# Substitutions in a minibinder against a probable molybdenum cofactor guanylyltransferase

Our target is a probable molybdenum cofactor guanylyltransferase from Leeuwenhoekiella, or possibly one domain of it.

Here is the target: MTETLKNNIPAYILCGGRSLRMGQDKGLVTLQKGEFITHIISTLKPITDSIVLITENEEYSRFGLPVIQDVYPEKGPLGGIHAALQHTEESQILVFSCDIPLLKSYVIRELIRFKNSADIVFAKTEKRWHPLIGIYPKGLLSEVEENLNQNKLRLIDFIKEHKYKAVNFIDDAAFTNINTPEILARVEKNLV

And here is our starting binder: DEELQDLLEFFRYYAGPEYYDRAERLYDAGYENGDPDAAIEAMERLIEDSPDNLAASYAEYQSQ

The two are predicted to dock like this:
Amino acid sequence: MTETLKNNIPAYILCGGRSLRMGQDKGLVTLQKGEFITHIISTLKPITDSIVLITENEEYSRFGLPVIQDVYPEKGPLGGIHAALQHTEESQILVFSCDIPLLKSYVIRELIRFKNSADIVFAKTEKRWHPLIGIYPKGLLSEVEENLNQNKLRLIDFIKEHKYKAVNFIDDAAFTNINTPEILARVEKNLV
Amino acid sequence: DEELQDLLEFFRYYAGPEYYDRAERLYDAGYENGDPDAAIEAMERLIEDSPDNLAASYAEYQSQ
Repeated sequence: MTETLKNNIPAYILCGGRSLRMGQDKGLVTLQKGEFITHIISTLKPITDSIVLITENEEYSRFGLPVIQDVYPEKGPLGGIHAALQHTEESQILVFSCDIPLLKSYVIRELIRFKNSADIVFAKTEKRWHPLIGIYPKGLLSEVEENLNQNKLRLIDFIKEHKYKAVNFIDDAAFTNINTPEILARVEKNLV
Repeated sequence: DEELQDLLEFFRYYAGPEYYDRAERLYDAGYENGDPDAAIEAMERLIEDSPDNLAASYAEYQSQ
């Protein structure tokens, strides 16, 4: 019954650095004793041996992981998903944004349990969908490219045009996107 | 601030990167001026003034 989840599902972290009032690249913001990206990498390591960073920021090279860039720059999260699907040799990939440092390994393991339930599988909470905590199929690479070429960049619209499964999670705190200083301060206060 | 976060996530996934970039600039202006309510109002106007079905997408997003 129990099996290792460390096999052929590579993980891609979208480290696209939009400059919010965080004062730096979101993945390099410190939460307690580590940068966001370090927290996410630590959560992924027990699950997969293949972790790749998608970013144009050379600072990420210091984490000792492969770094790739978008082929279609400035096209939002669909551009990052495209880069990951083009890079992978596997049939499915895990995709994560870099502003979810509270993410827990059980969430990822649960998503993997559902990996064959649809073409696109991602997390949701009672509050919202989290499409950048999910599993995307390499088989959609050409359709992603078609959308990028037509400037059809709304990720939710893309998801809805395919078979998808939104896997429900109750743990709202694990899914906090920390993309403002006010949220960062609140999260740090609550972790004490 | 939670309402502002919800708007940013809506723009991020439902509106596409052009509108998300505009929403982030509205957020940054409100943050710099100490007026998050003005940022929220501006983002809501951006949704309402959109030439496509963004308002319908927002209503759907809020009903989840």

The structures and binding effects we discuss, however plausible, are computed and have not been measured.

## p.Glu2Gln

When introduced into this binder, p.Glu2Gln has essentially no predicted effect on binding. Glu2, at the start of the binder's first helix, forms a salt bridge with the target's Lys127. Glutamine has a similar shape but no charge, and it finds no lasting partner. That bridge therefore seems dispensable, and we stay with the starting design.

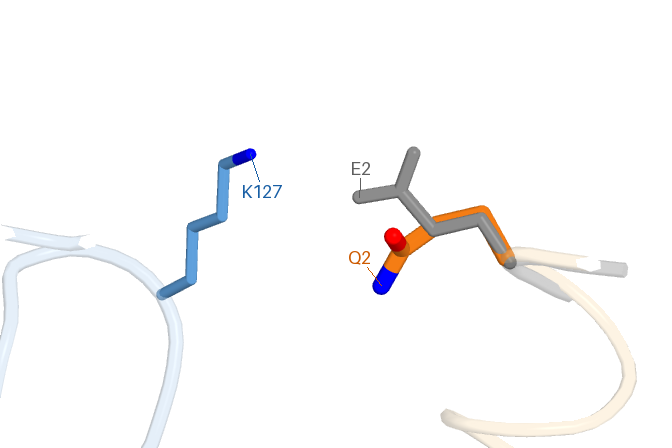
Here is p.Glu2Gln near Lys127, with the old side chain in gray, the new one in orange and the target's residues in blue. Only one of the repeated predictions is pictured each time, with dashes for its possible hydrogen bonds; the description keeps to bonds found in a majority of the models.

## p.Glu2Leu/p.Asp28His

All told, the p.Glu2Leu/p.Asp28His mutant is predicted to bind the target far more weakly. Originally, Glu2 pairs with the target's Lys127, while Asp28, in the second helix, rests against the target's Arg21. The mutant cannot be placed reliably, so we have no new contacts to inspect. Both substitutions remove a negative charge near a basic residue, but the glutamine we just saw suggests that losing the charge at position 2 is not enough to explain this. We keep neither.

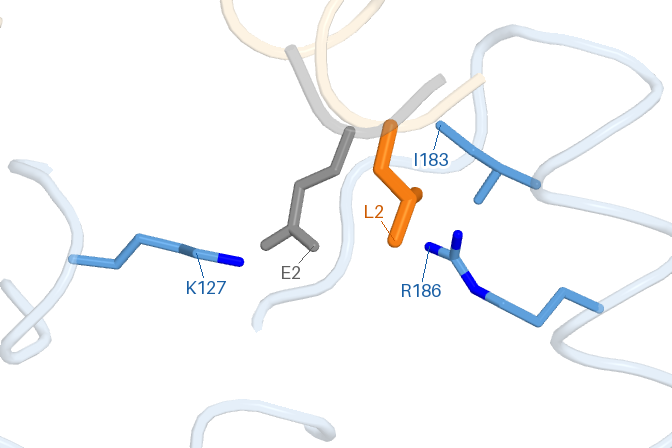
With the mutant laid onto the earlier design's pose, p.Glu2Leu appears beside the target's Lys127, Ile183 and Arg186.

## p.Gln5Asn/p.Tyr61Phe

Carrying p.Gln5Asn/p.Tyr61Phe, the binder is predicted to be stronger than the running best. Gln5, in the first helix, hydrogen-bonds to the backbone of the target's Asn177 and leans on Ile183. Asparagine keeps these contacts, adds hydrogen bonds to Asn179, including its backbone, and nestles against that residue. In the fourth helix, position 61 only grazes the target's Arg128 with either ring. Elsewhere, the binder's Glu2 and Asp6 gain salt bridges to the target's Arg186 and Lys127, respectively.

The shorter amide may suit this target loop better, but the substitutions arrive together and we cannot divide the credit. Both go forward.

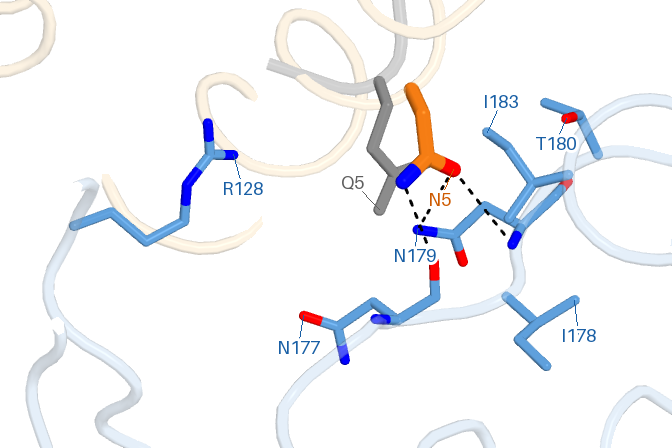
We see p.Gln5Asn among the target's Arg128, Asn177, Ile178, Asn179, Thr180 and Ile183.

## p.Tyr14Asp/p.Ala15Lys

Introduced into the binder, p.Tyr14Asp/p.Ala15Lys gives a predicted affinity that is severely compromised. In the running best, these first-helix residues both make backbone hydrogen bonds with the target's Arg154, and Tyr14 lies against its Ile156. No dependable complex emerges for the mutant. Aspartate would put a charge beside a hydrophobic side chain, and lysine would bring bulk and positive charge toward an arginine. Either could be responsible, and we drop both.

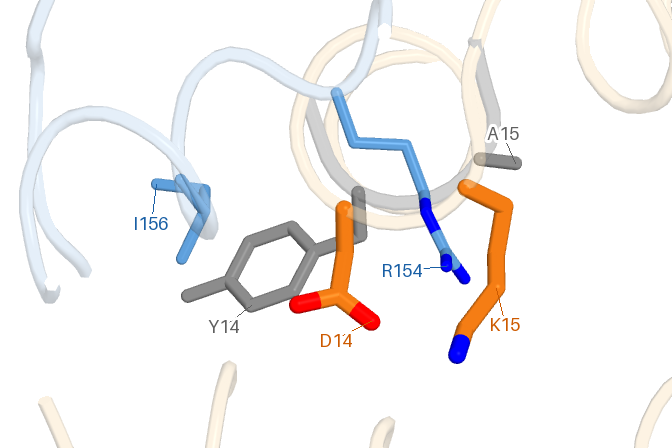
This view shows p.Tyr14Asp/p.Ala15Lys with the target's Arg154 and Ile156.

## p.Glu60Asp

When introduced into this binder, p.Glu60Asp leaves predicted binding about where it was. Position 60, in the fourth helix, forms a salt bridge with the target's Lys160 before and after. Lysine is long and flexible, so it can presumably meet the shorter acid. The binder's Tyr14 loses its backbone hydrogen bond to the target's Arg154 at no apparent cost. We retain Glu60.

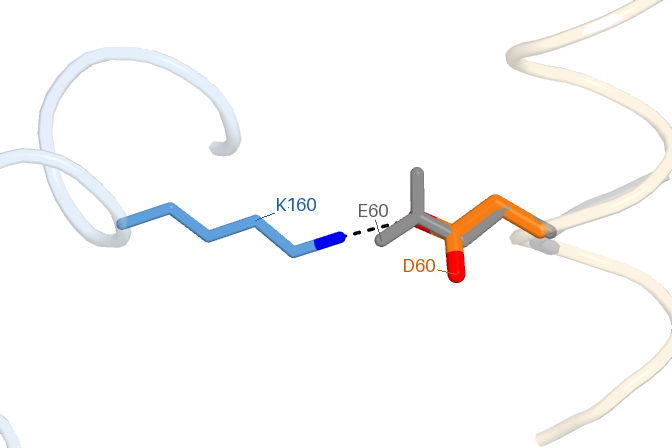
Here p.Glu60Asp faces the target's Lys160.

## p.Arg12Tyr

All told, the p.Arg12Tyr mutant is expected to bind the target more strongly. Arg12, in the first helix, has mixed surroundings: it forms a salt bridge with the target's Asp99 but sits near the positive charge of Lys26. Tyrosine gives up both relationships and settles against the target's Pro77 and Leu132. We can infer that covering this nonpolar patch, and perhaps relieving the repulsion, is worth more than the bridge.

Other contacts shift too. The binder's Leu8 and Tyr20 engage the target's Arg21, and Asn5 trades a hydrogen bond to Asn179 for one to the Thr180 backbone. The binder's Asp6 and Tyr14 lose their bonds to Lys127 and Arg154, respectively. This mutant becomes the running best.

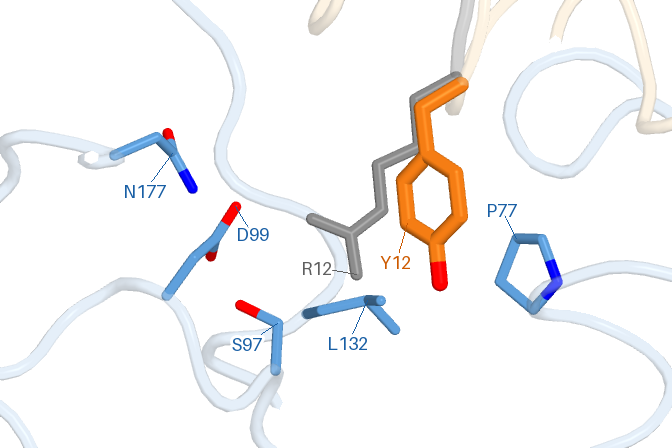
Around p.Arg12Tyr are the target's Pro77, Ser97, Asp99, Leu132 and Asn177.

## p.Asn5Ser/p.Ala15Asn

Carrying p.Asn5Ser/p.Ala15Asn, the binder is expected to be much weaker than the running best. Asn5 hydrogen-bonds to the target backbone at Asn177, Asn179 and Thr180. Serine still bonds with Asn179 and touches Ile183, but loses the links to Asn177 and Thr180, perhaps because it is too short to span the loop.

Meanwhile, Ala15's backbone hydrogen bond to the target's Arg154 fades to a glancing contact with asparagine, and the binder's Tyr13 comes away from the target's Leu155. Both sites suffer, so we cannot blame just one. Asn5 and Ala15 stay.

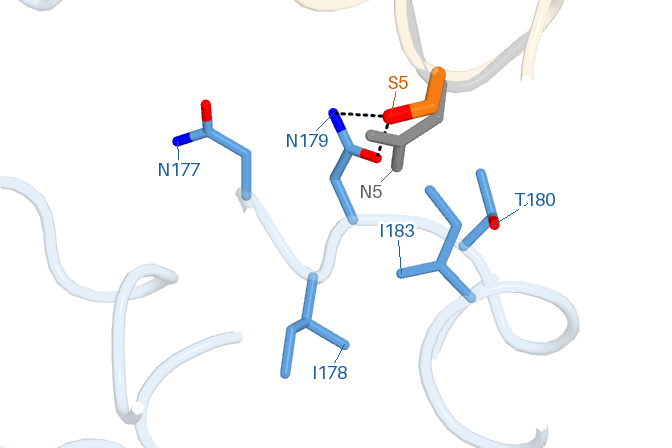
We see p.Asn5Ser beside the target's Asn177, Ile178, Asn179, Thr180 and Ile183.

## p.Asp6Glu/p.Glu9Arg

Introduced into the binder, p.Asp6Glu/p.Glu9Arg gives a sharply reduced computed affinity. Asp6 and Glu9, a turn apart in the first helix, both form salt bridges with the target's Arg128, and Glu9 also touches its Asn177. The mutant's position on the target is too uncertain to show contacts. Reversing a charge next to Arg128 is the natural suspect, although the longer acid at position 6 is not tested alone. Neither is kept.

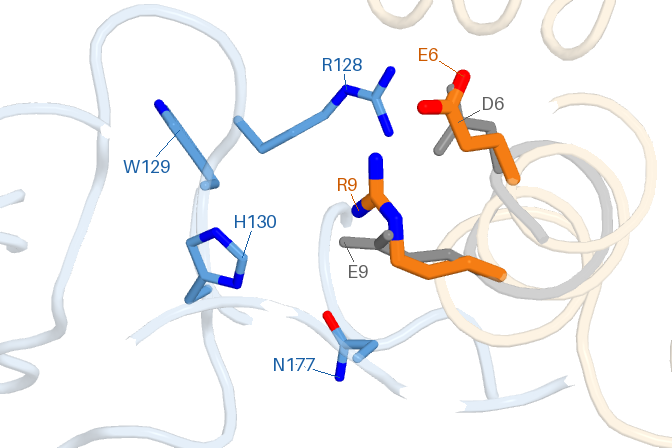
Laid onto the earlier design's pose, p.Asp6Glu/p.Glu9Arg is shown with the target's Arg128, Trp129, His130 and Asn177.

## p.Tyr13Leu

When introduced into this binder, p.Tyr13Leu improves predicted binding. Tyr13, in the first helix, presses against the target's Pro131, Leu132, Leu155 and Ile156, and its backbone hydrogen-bonds to the backbones of Leu155 and Ile156. Leucine preserves those hydrogen bonds but packs only against Pro131 and Leu132. Elsewhere, the binder's Glu2 regains its bridge to the target's Lys127, and Glu9 bonds to Asn179, though it also nears the like-charged Asp99.

Notice that the side chain touches less of the target, yet the prediction improves. Perhaps a smaller, wholly nonpolar residue fits this hydrophobic site more comfortably. We carry Leu13 forward.

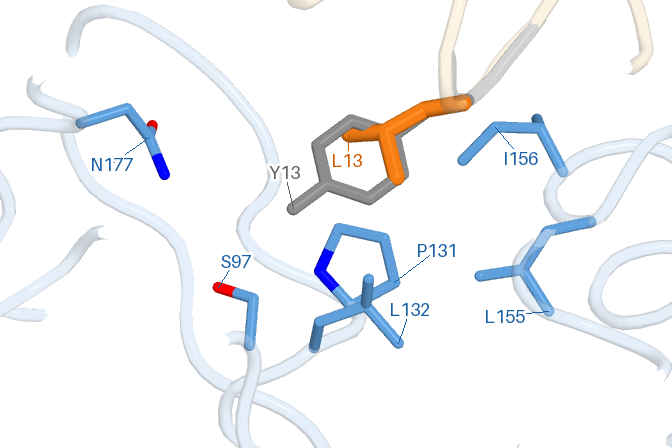
Here p.Tyr13Leu sits among the target's Ser97, Pro131, Leu132, Leu155, Ile156 and Asn177.

## p.Tyr27Phe/p.Glu44Arg

All told, the p.Tyr27Phe/p.Glu44Arg mutant is predicted to bind the target much as before. Either ring at position 27, in the second helix, rests on the target's Arg21 and Thr180. Position 44, in the third helix, has no persistent target contact with either charge, which may be why this reversal is tolerated. The running best stands.

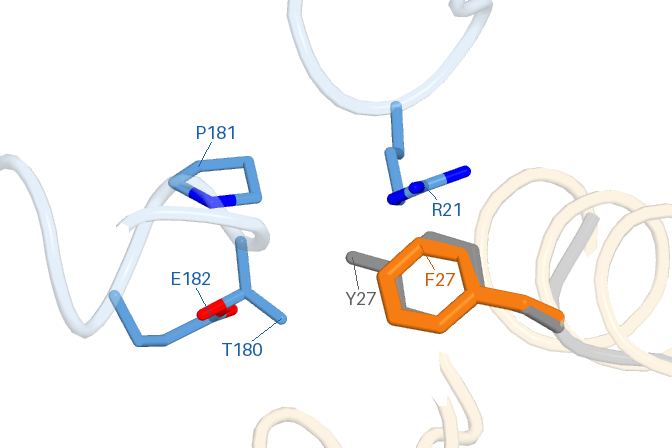
This view shows p.Tyr27Phe with the target's Arg21, Thr180, Pro181 and Glu182.

## p.Tyr27Phe

Carrying p.Tyr27Phe alone, the binder is predicted to be on a par with the running best. Phenylalanine again takes over tyrosine's contacts with the target's Arg21 and Thr180, so the hydroxyl appears to add little. The binder's Glu2 and Glu9 lose their bonds to the target's Lys127 and Asn179, respectively, without evident penalty. We keep Tyr27.

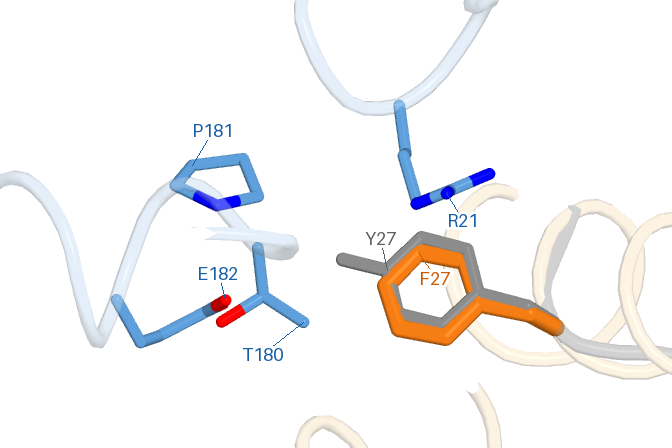
The lone p.Tyr27Phe substitution appears beside the target's Arg21, Thr180, Pro181 and Glu182.

## p.Gln62Leu

Introduced into the binder, p.Gln62Leu gives a predicted affinity that is roughly conserved. Gln62, in the fourth helix, only brushes the target's Lys127, and leucine makes no sustained contact. A hydrophobic side chain presumably gains nothing without a surface to cover. Gln62 stays.

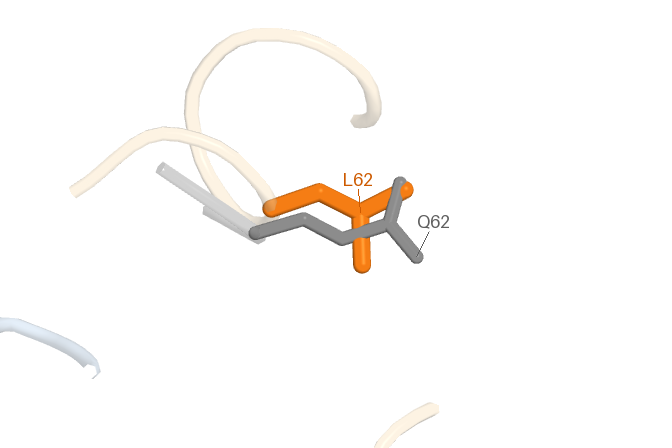
Here is p.Gln62Leu, with no target residue close enough to be drawn.

## p.Tyr27Phe/p.Glu41Ala

When introduced into this binder, p.Tyr27Phe/p.Glu41Ala has no appreciable effect on computed binding. The ring at position 27 still meets the target's Arg21 and Thr180. Position 41, in the third helix, does not engage the target as either glutamate or alanine, so there seems little to lose. We adopt neither substitution.

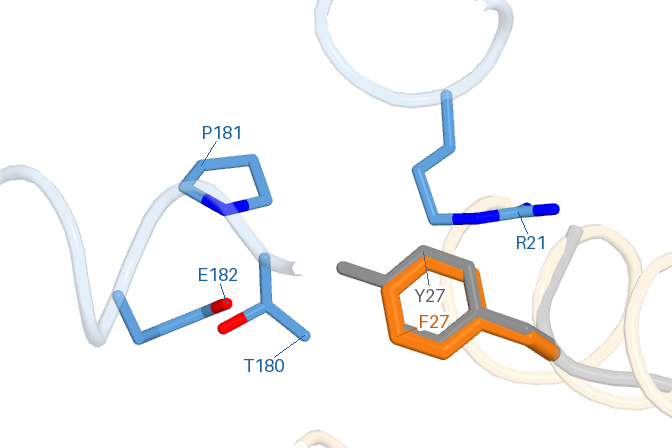
From this pair, p.Tyr27Phe is shown with the target's Arg21, Thr180, Pro181 and Glu182.

## p.Tyr14His

All told, the p.Tyr14His mutant is predicted to bind the target more weakly. Histidine lies against the target's Ile156 just as tyrosine does, so the local contacts do not explain the drop. Farther away, the binder's Asp1 and Glu2 lose salt bridges to the target's Arg186 and Lys127, while Asp52 gains one to Arg154. A smaller, more polar ring may cover isoleucine less well, which would also fit the mutant containing p.Tyr14Asp. We keep Tyr14.

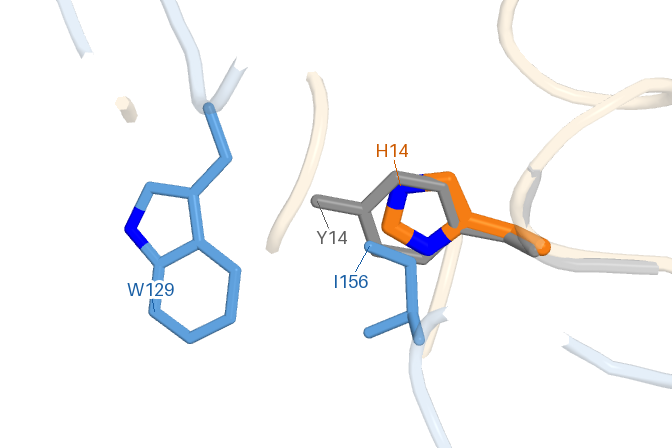
We see p.Tyr14His near the target's Trp129 and Ile156.

## p.Tyr27Phe/p.Ala55Glu

Carrying p.Tyr27Phe/p.Ala55Glu, the binder is expected to be little different from the running best. Phe27 preserves tyrosine's packing against the target's Arg21 and Thr180. Position 55, in the fourth helix, holds no regular contact before or after, so the added charge apparently finds no partner. Neither substitution goes forward.

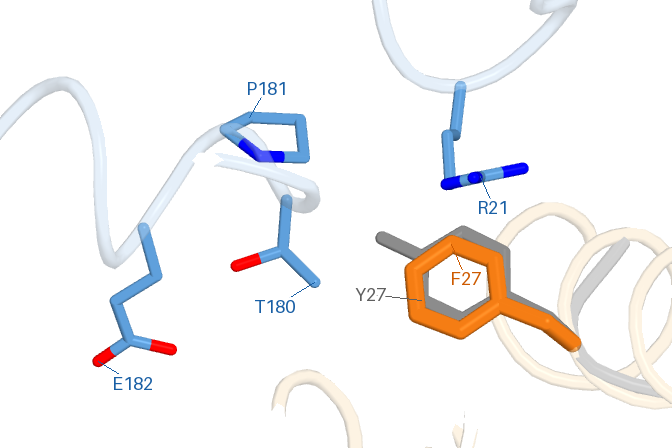
The p.Tyr27Phe substitution of this mutant is drawn with the target's Arg21, Thr180, Pro181 and Glu182.

## What this target wants from a binder

Our best design carries p.Gln5Asn/p.Arg12Tyr/p.Tyr13Leu/p.Tyr61Phe. It is predicted to bind far better than the start, with a confidently modelled interface.

Here is its sequence: DEELNDLLEFFYLYAGPEYYDRAERLYDAGYENGDPDAAIEAMERLIEDSPDNLAASYAEFQSQ

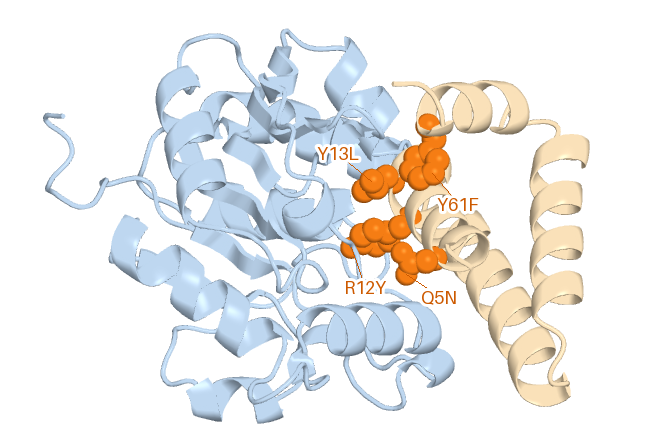
The whole final complex shows the target in pale blue, the binder in pale orange and the side chains that differ from the start as orange spheres.

The predictions favor an interface built around the binder's first helix. They favor tyrosine at position 12 against the target's Pro77 and Leu132, leucine at 13 against Pro131 and Leu132, and tyrosine over histidine at 14 against Ile156. On evidence from paired substitutions only, they also favor asparagine at 5 to bond with the target backbone from Asn177 to Thr180, small alanine at 15 beside Arg154, and the original acids at 6 and 9 near Arg128 and Asn177.

Around that core there is more freedom. Position 27 accepts tyrosine or phenylalanine, position 60 accepts either acid, and position 2 tolerates glutamine. The substitutions tried at 41, 44, 55 and 62 make little predicted difference.

What the predictions discourage, again from pairs, is a positive charge at 9, a charge at 14, a larger residue at 15, serine at 5, and leucine at 2 together with histidine at 28. Overall, they favor well-fitted nonpolar side chains and hydrogen bonds to the target's backbone over simply adding contacts.